A phenylalanine on one strand of the target, a DUF3237 domain-containing protein from Phocaeicola, lay against three side chains of the starting 86-residue minibinder. The binder's second and third helices covered this strand and its neighbours. All structures and binding effects described here were computed, not measured.

Target sequence: MKEILTLIIFISNVFQVENDSVLVNMANFSGYAEGEYFKGDILPGAVDTQTVLPGGSTHLSARYMLKGIDQNEDSCHIYINNEVTSDTPKGYTQPTIVTDSRLLSSLITGKLVGKMDTTGGGFKIRIFVSGK

Starting binder: GFAAKAARFLELLKEARSAEEVAELEEVFIEAATAWLAEIYELFEELRSSEGDPEIAEEKARELRQLFREMREVQRAFEEKKREFQ

The two are predicted to dock like this:
């Protein structure tokens, strides 16, 4: 697997609601991206929506936009929807990416996976392109 | 864990004497909020591992509710202190 992005995440506001059927938590966040291929900031409006259904089924969806520069020093945006479902392997996330960067688009040649990294005292998400 | 950090911030907020002190505490709180997120994701992993066992699923859901409540208490305390110094 080839790492293409590292996201550094800081939680800000949290909102929640619960009834007998569903618990929902929405956590706004900020932060930035770093790595060999792209550097940039998380734009306002980033949110991780976390849902727990009856029987313990779960869904997480972090949706956000990055703005920054790619390795060619071209300005670009990266939209990310990073999901966890009941079928997601333990320790992994399933990101989807849309970008106007030609460089980053050429790097995304396969399925994307994310991994949480809480070593070093922060919360990081590392995004990889899995093998061909 | 987050419970101990949340209790500490509630105590520090009681003693804050200015908007500047509250803002400084809020910046420091970022680390505690990161710990909260890590605990949420760990509980989600445990909940997924216990799917199909309603007693374990309810136990983990209660733990999630407690973490959400603790975060909400601290956020509300920050809001109240900011309003106090307006």
């Amino acid at each position: 697997m080839k790492e293409i992005l590292t996201l550094i995440i800081f939680i800000s506001n949290v909102f929640q609601v619960e009834n007998d059927s569903v618990l929902v938590n929405m956590a706004n966040f900020s932060g930035y991206a770093e790595g060999e291929y792209f550097k940039g900031d998380i734009l306002p409006g980033a949110v991780d929506t976390q849902t727990v259904l009856p029987g313990g089924s779960t869904h997480l969806s972090a949706r956000y936009m990055l703005k920054g520069i790619d390795q060619n020093e071209d300005s670009c945006h990266i939209y990310i929807n990073n999901e966890v479902t009941s079928d997601t392997p333990k320790g992994y996330t399933q990101p989807t990416i849309v970008t106007d960067s030609r460089l980053l688009s050429s790097l995304i040649t396969g399925k994307l996976v994310g991994k949480m990294d809480t070593t070093g005292g922060g919360f990081k998400i590392r995004i990889f392109v899995s093998g061909k | 864990g987050f419970a101990a950090k949340a209790a500490r911030f509630l105590e520090l907020l009681k003693e804050a004497r200015s908007a500047e002190e509250v803002a400084e505490l809020e910046e420091v709180f970022i680390e505690a909020a990161t710990a909260w997120l890590a605990e949420i994701y760990e509980l989600f992993e445990e909940l997924r591992s216990s799917e199909g066992d309603p007693e374990i699923a309810e136990e983990k859901a209660r733990e999630l509710r407690q973490l959400f409540r603790e975060m909400r208490e601290v956020q509300r305390a920050f809001e109240e202190k900011k309003r106090e110094f307006q």

The first step made the mutations A57V and R72L in helix 3, where Ala57 had touched target Gly55 and Arg72 target Gln16. Introduced into the binder, they gave a predicted affinity that was conserved. Val57 added target Gly56 and Leu72 added target Val14, apparently to little effect. The starting binder remained the working design.

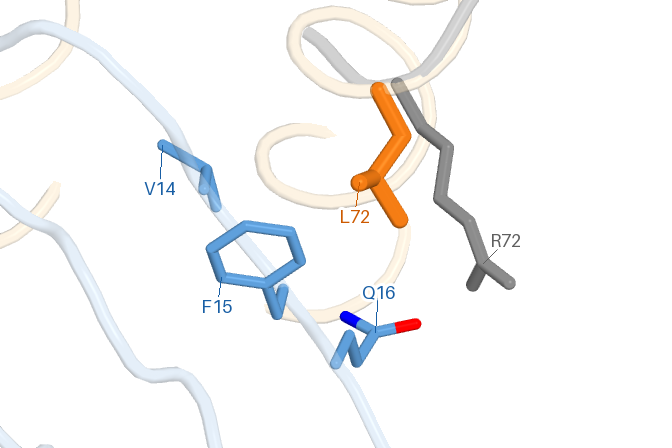
R72L beside target Val14, Phe15 and Gln16, with the old side chain gray, the new one orange and target residues blue. Only one of the repeated predictions is pictured each time, with dashes for its possible hydrogen bonds; the discussion ignores those that don't recur across predictions.

R48H and Q75D replaced two hydrogen-bonding residues: Arg48 had bonded to the target backbone at Thr85 and Thr88, and Gln75 at Ser12. Predicted binding deteriorated, and the pair was dropped. No reliable pose emerged, but histidine lacks arginine's reach, and aspartate cannot normally donate a hydrogen bond.

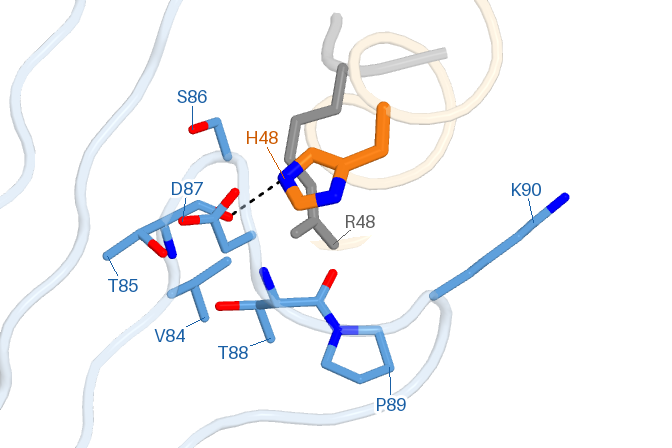
R48H by the target stretch from Val84 to Lys90.

Next came Y41W and F68L. Tyr41 had hydrogen-bonded to target Asp48 and lain against Leu60, Met116 and Phe123, while Phe68 had covered target Leu23 and Asn25. The modelled complex seemed just as tightly bound, so the working design stood. Leu68 kept its partners. Trp41 lost the hydrogen bond but reached target Val84, Gly91 and Thr93, perhaps in compensation.

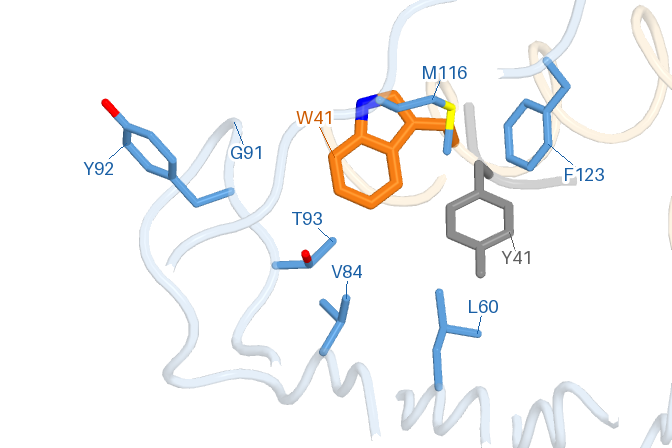
Y41W among target Leu60, Val84, Thr93, Met116 and Phe123.

L47A shortened a leucine resting on target Val52, Gly56 and Thr58, and E63Q changed a residue with no lasting target contact. Predicted affinity was neither raised nor lowered, and neither was kept. Ala47 only grazed target Gly56, suggesting that the leucine's contacts contributed little.

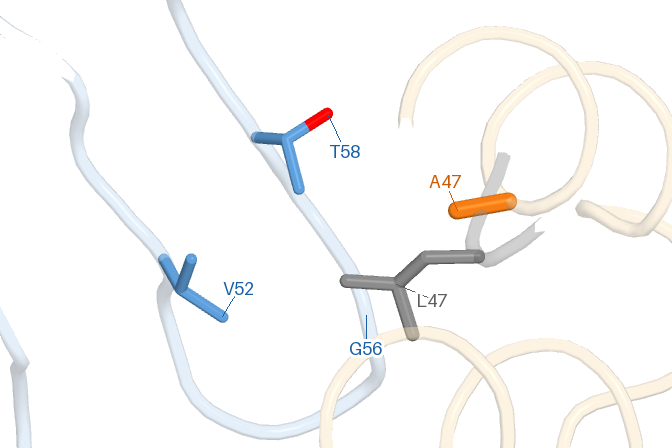
L47A near target Val52, Gly56 and Thr58.

A38V and E51R followed. Ala38 had just brushed target Thr118 and Phe123, and Glu51, in a binder loop, target Gly55, Ser57 and Ser86. The predicted outcome was a large improvement, and this became the working design. Val38 settled against Thr118 and Phe123, while Arg51 held no consistent contact. Binder Phe68 also gained target Val52, and binder Arg69 a salt bridge to target Glu18. Better nonpolar filling by valine is a plausible cause, though neither mutation was tested alone.

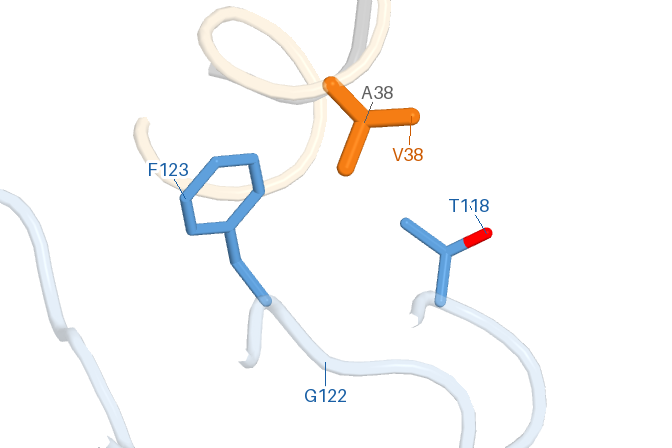
A38V beside target Thr118, Gly122 and Phe123.

L64I and F68K altered Leu64, which had touched target Val52, and Phe68, by now spanning target Leu23, Asn25, Gln50 and Val52. They gave a severely compromised predicted affinity and were discarded. The pose was too uncertain to read, but putting a charge on this partly nonpolar patch may have been costly.

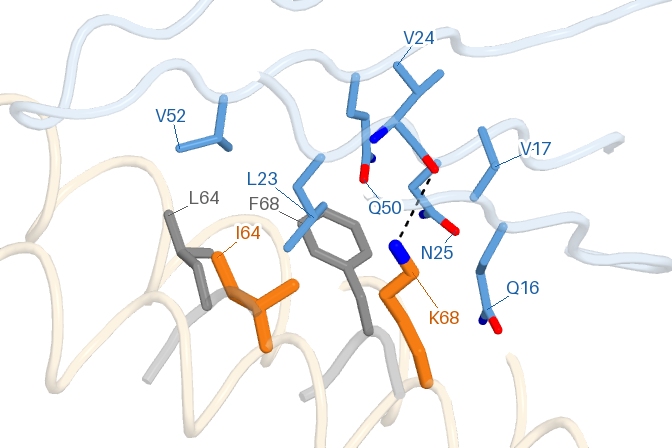
F68K and L64I with target Leu23, Asn25, Gln50 and Val52.

Y41W and F68L were then retried, with Tyr41 still bonded to target Asp48 and Phe68 holding its wider footprint. This time predicted binding deteriorated, and the working design stayed. Trp41 gave up target Asp48 and Phe123, Leu68 missed target Gln50 and Val52, and binder Val38 lost Phe123. The once-neutral pair probably had more to disrupt in this background.

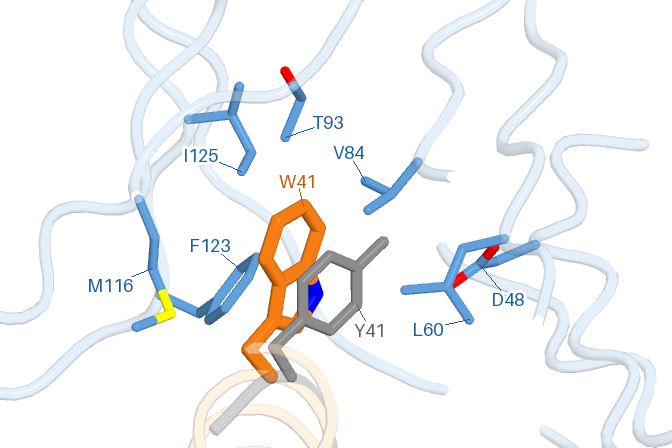
Y41W with target Asp48, Leu60, Val84, Met116 and Phe123.

T34W and S49Q replaced Thr34, which had leaned on target Phe123, and Ser49, hydrogen-bonded to target Lys90. The modelled complex seemed far more loosely bound, and both were dropped. Trp34 spread onto target Ile9, Phe10, Gly121 and Gly122, but Gln49 hardly reached Lys90, and binder Tyr41 lost its bond to target Asp48. The bulky indole may have disturbed the fit nearby.

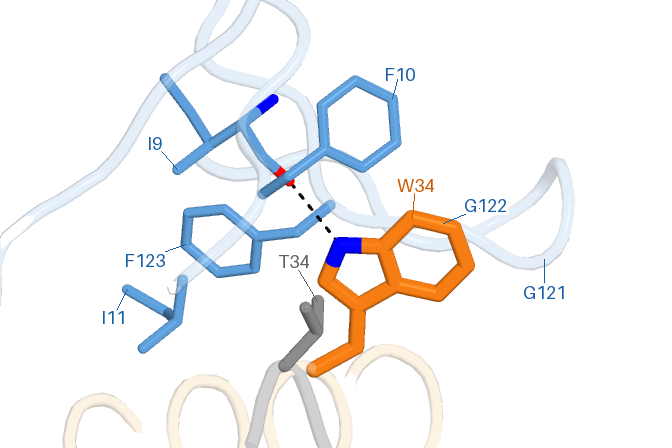
T34W with target Ile9, Phe10, Gly122 and Phe123.

Another step paired L37M with R72L. Leu37 had sat against target Ile11 and Phe123, and Arg72 against target Gln16. Predicted affinity was raised, and both entered the working design. Met37 kept its partners and extended to target Gln50, while Leu72 stayed on Gln16. Since R72L had earlier been part of a neutral pair, methionine's flexible reach is the likelier explanation, though it was not isolated.

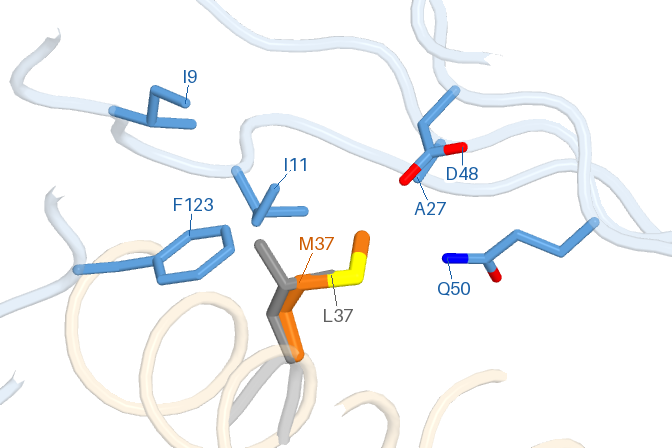
L37M among target Ile11, Asp48, Gln50 and Phe123.

Y41N and R48Y changed the tyrosine bonded to target Asp48 and the arginine now bonded to the target backbone at Thr88, Pro89 and Tyr92. The predicted outcome was a steep decline, so neither stayed. Asn41 touched only target Met116, and Tyr48 lay along target Ser86 to Thr88 without hydrogen bonds. Losing both polar anchors and the ring at 41 likely explains it.

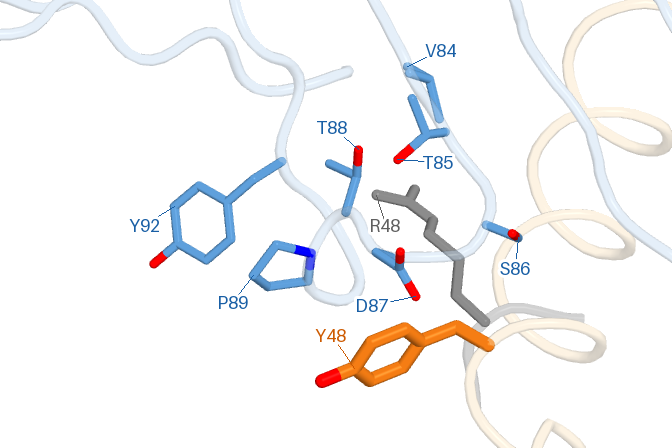
R48Y along the target stretch from Val84 to Pro89, with Tyr92.

V38P and L72M replaced Val38, nestled against target Met116, Thr118 and Phe123, and Leu72, on target Gln16. They gave a greatly compromised predicted affinity and were set aside. Met72 gained target Val14 and Phe15, but Pro38 retained only Thr118, and binder Ile30, Ala33 and Trp36 lost contacts. Proline lacks the backbone NH a helix needs and probably distorted helix 2.

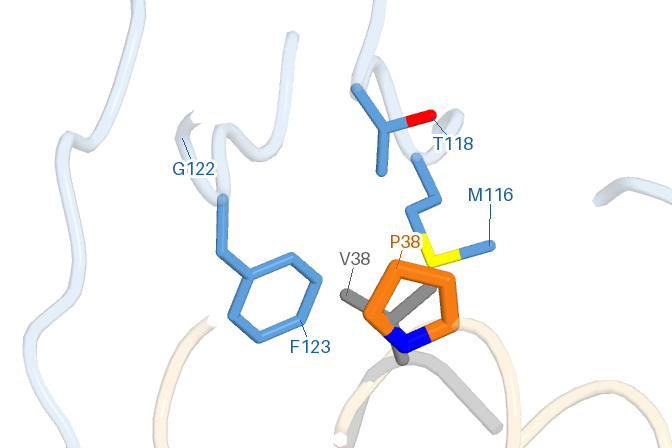
V38P near target Met116, Thr118 and Phe123.

In F29I and L47F, Phe29 had only skimmed target Ser12, and Leu47 had rested on target Gly56. Predicted binding deteriorated sharply, leaving the working design unchanged. Ile29 made no stable contact, Phe47 added target Ser57, and binder Met37 lost target Gln50. These small shifts do not explain so large a fall.

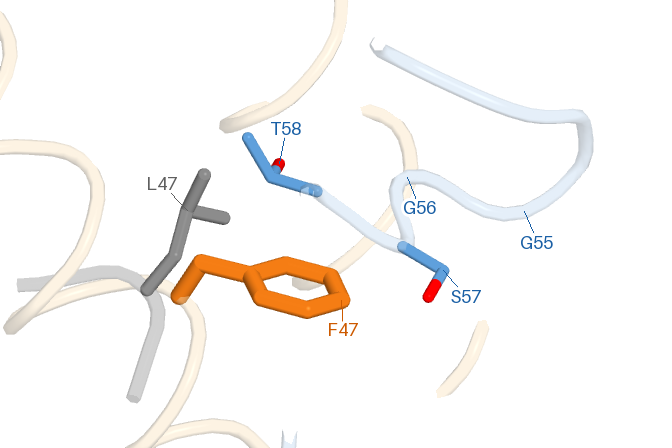
L47F beside target Gly55, Gly56, Ser57 and Thr58.

A33H and E45S came next. Ala33 had abutted target Ile11, while Glu45 had lain along target Lys90 and bonded to the backbone of Gly91. The modelled complex seemed much more loosely bound, and the pair was rejected. No dependable pose was found. Histidine may have crowded Ile11, or serine may have been too short for the target loop.

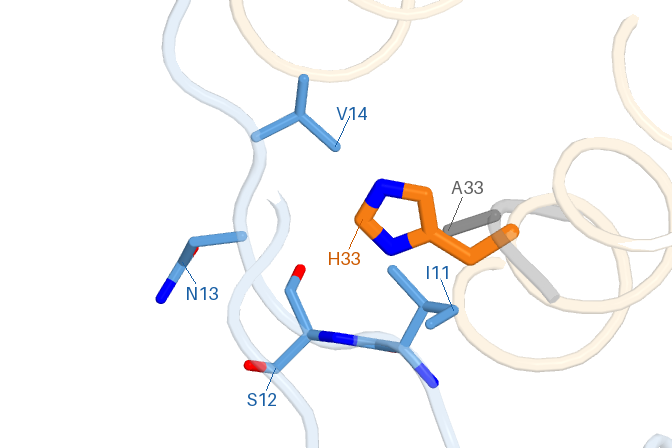
A33H by target Ile11, Ser12, Asn13 and Val14.

R65Y and F68M replaced Arg65, salt-bridged to target Glu18 and touching Leu23, and Phe68, on the patch from target Leu23 to Val52. Predicted affinity was lowered, and neither was retained. Met68 preserved the ring's partners. Tyr65 gained a hydrogen bond to the target backbone at Val52 but forfeited the salt bridge. The charge pair, or the flat ring at 68, may have been worth more.

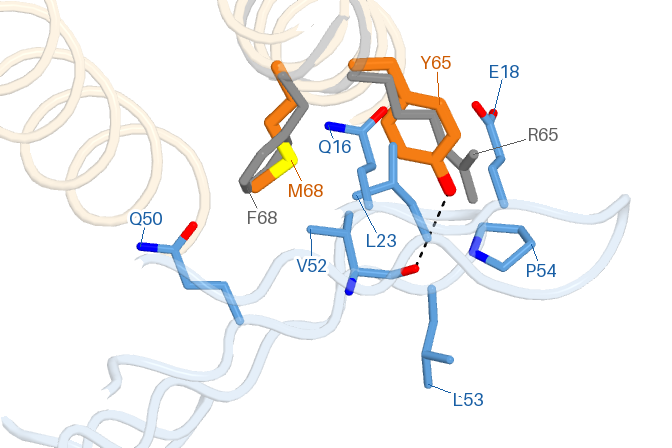
F68M and R65Y with target Glu18, Leu23, Gln50 and Val52.

F68R and L72E put charges in place of that same phenylalanine and the leucine on target Gln16. The predicted outcome was a large decline, and both were discarded. The binder shifted: Arg68 held only Gln16, abandoning target Leu23, Asn25, Gln50 and Val52, and Glu72 scarcely met Gln16. As with lysine, a charge at 68 seemed poorly suited to that surface.

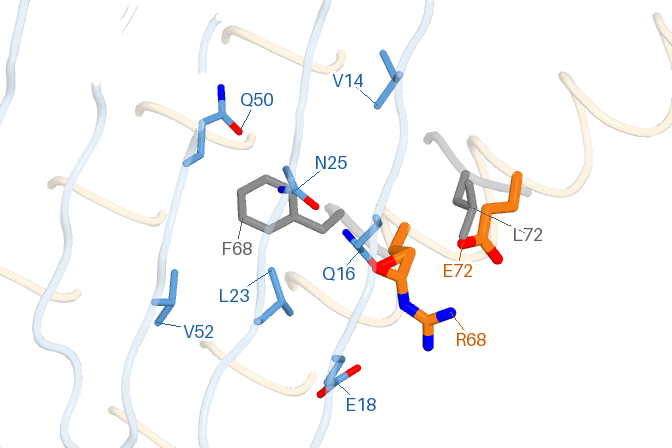
F68R and L72E with target Gln16, Leu23, Asn25 and Val52.

F44Y and A57E changed Phe44, seated on target Val52, Thr58 and Leu60, and Ala57, by then without a regular contact. They gave a heavily compromised predicted affinity and were not kept. Tyr44 hydrogen-bonded to target Asn25 and Gln50, and Glu57 met target Gly55 and Gly56, but binder Ala33 and Thr34 lost target Ile11, and Met37 lost Gln50. The new bonds may not have repaid burying a hydroxyl and displacing those contacts.

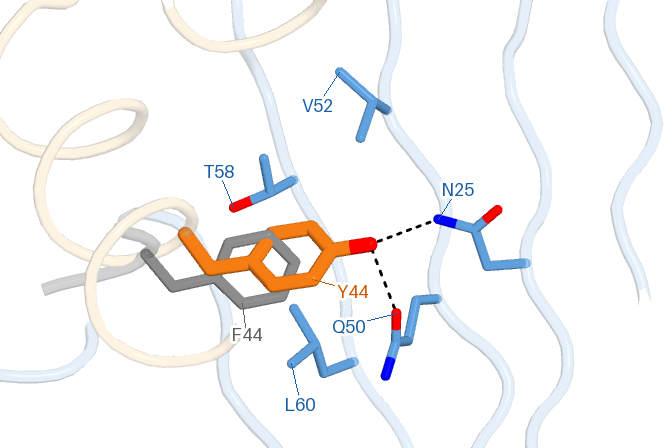
F44Y among target Asn25, Gln50, Val52, Thr58 and Leu60.

The best design overall carried L37M, A38V, E51R and R72L, and was predicted to bind far better than the starting binder, with a confidently modelled interface.

Final binder: GFAAKAARFLELLKEARSAEEVAELEEVFIEAATAWMVEIYELFEELRSSRGDPEIAEEKARELRQLFREMLEVQRAFEEKKREFQ

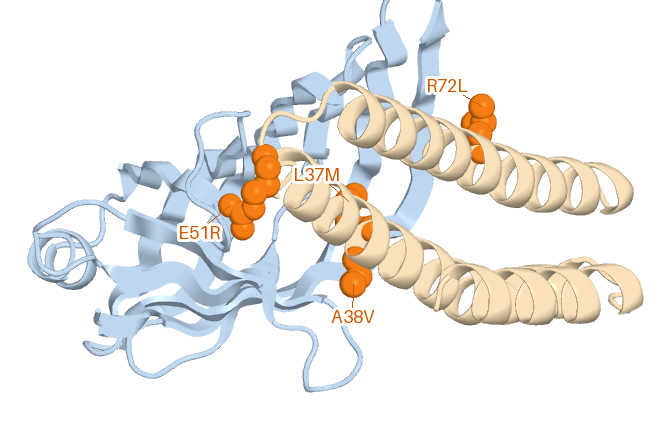
The whole final complex, with the target pale blue, the binder pale orange and side chains that differ from the start as orange spheres.

The predictions favor a close nonpolar fit along helix 2, although every mutation was tested in a pair, so individual preferences remain inferences. On the binder, that means methionine at 37 and valine at 38 around target Phe123, tyrosine at 41 to combine packing with a bond to target Asp48, and phenylalanines at 44 and 68 by target Val52. Around this core, they favor binder Arg48 and Glu45 for the backbone of the target loop from Thr88 to Tyr92, and Arg65 and Arg69 opposite target Glu18.

The predictions argue against charge at binder position 68, proline at 38, bulk at 33 or 34, and a small residue at 41. Extra contacts tended not to help when they came at the expense of existing packing or polar anchors.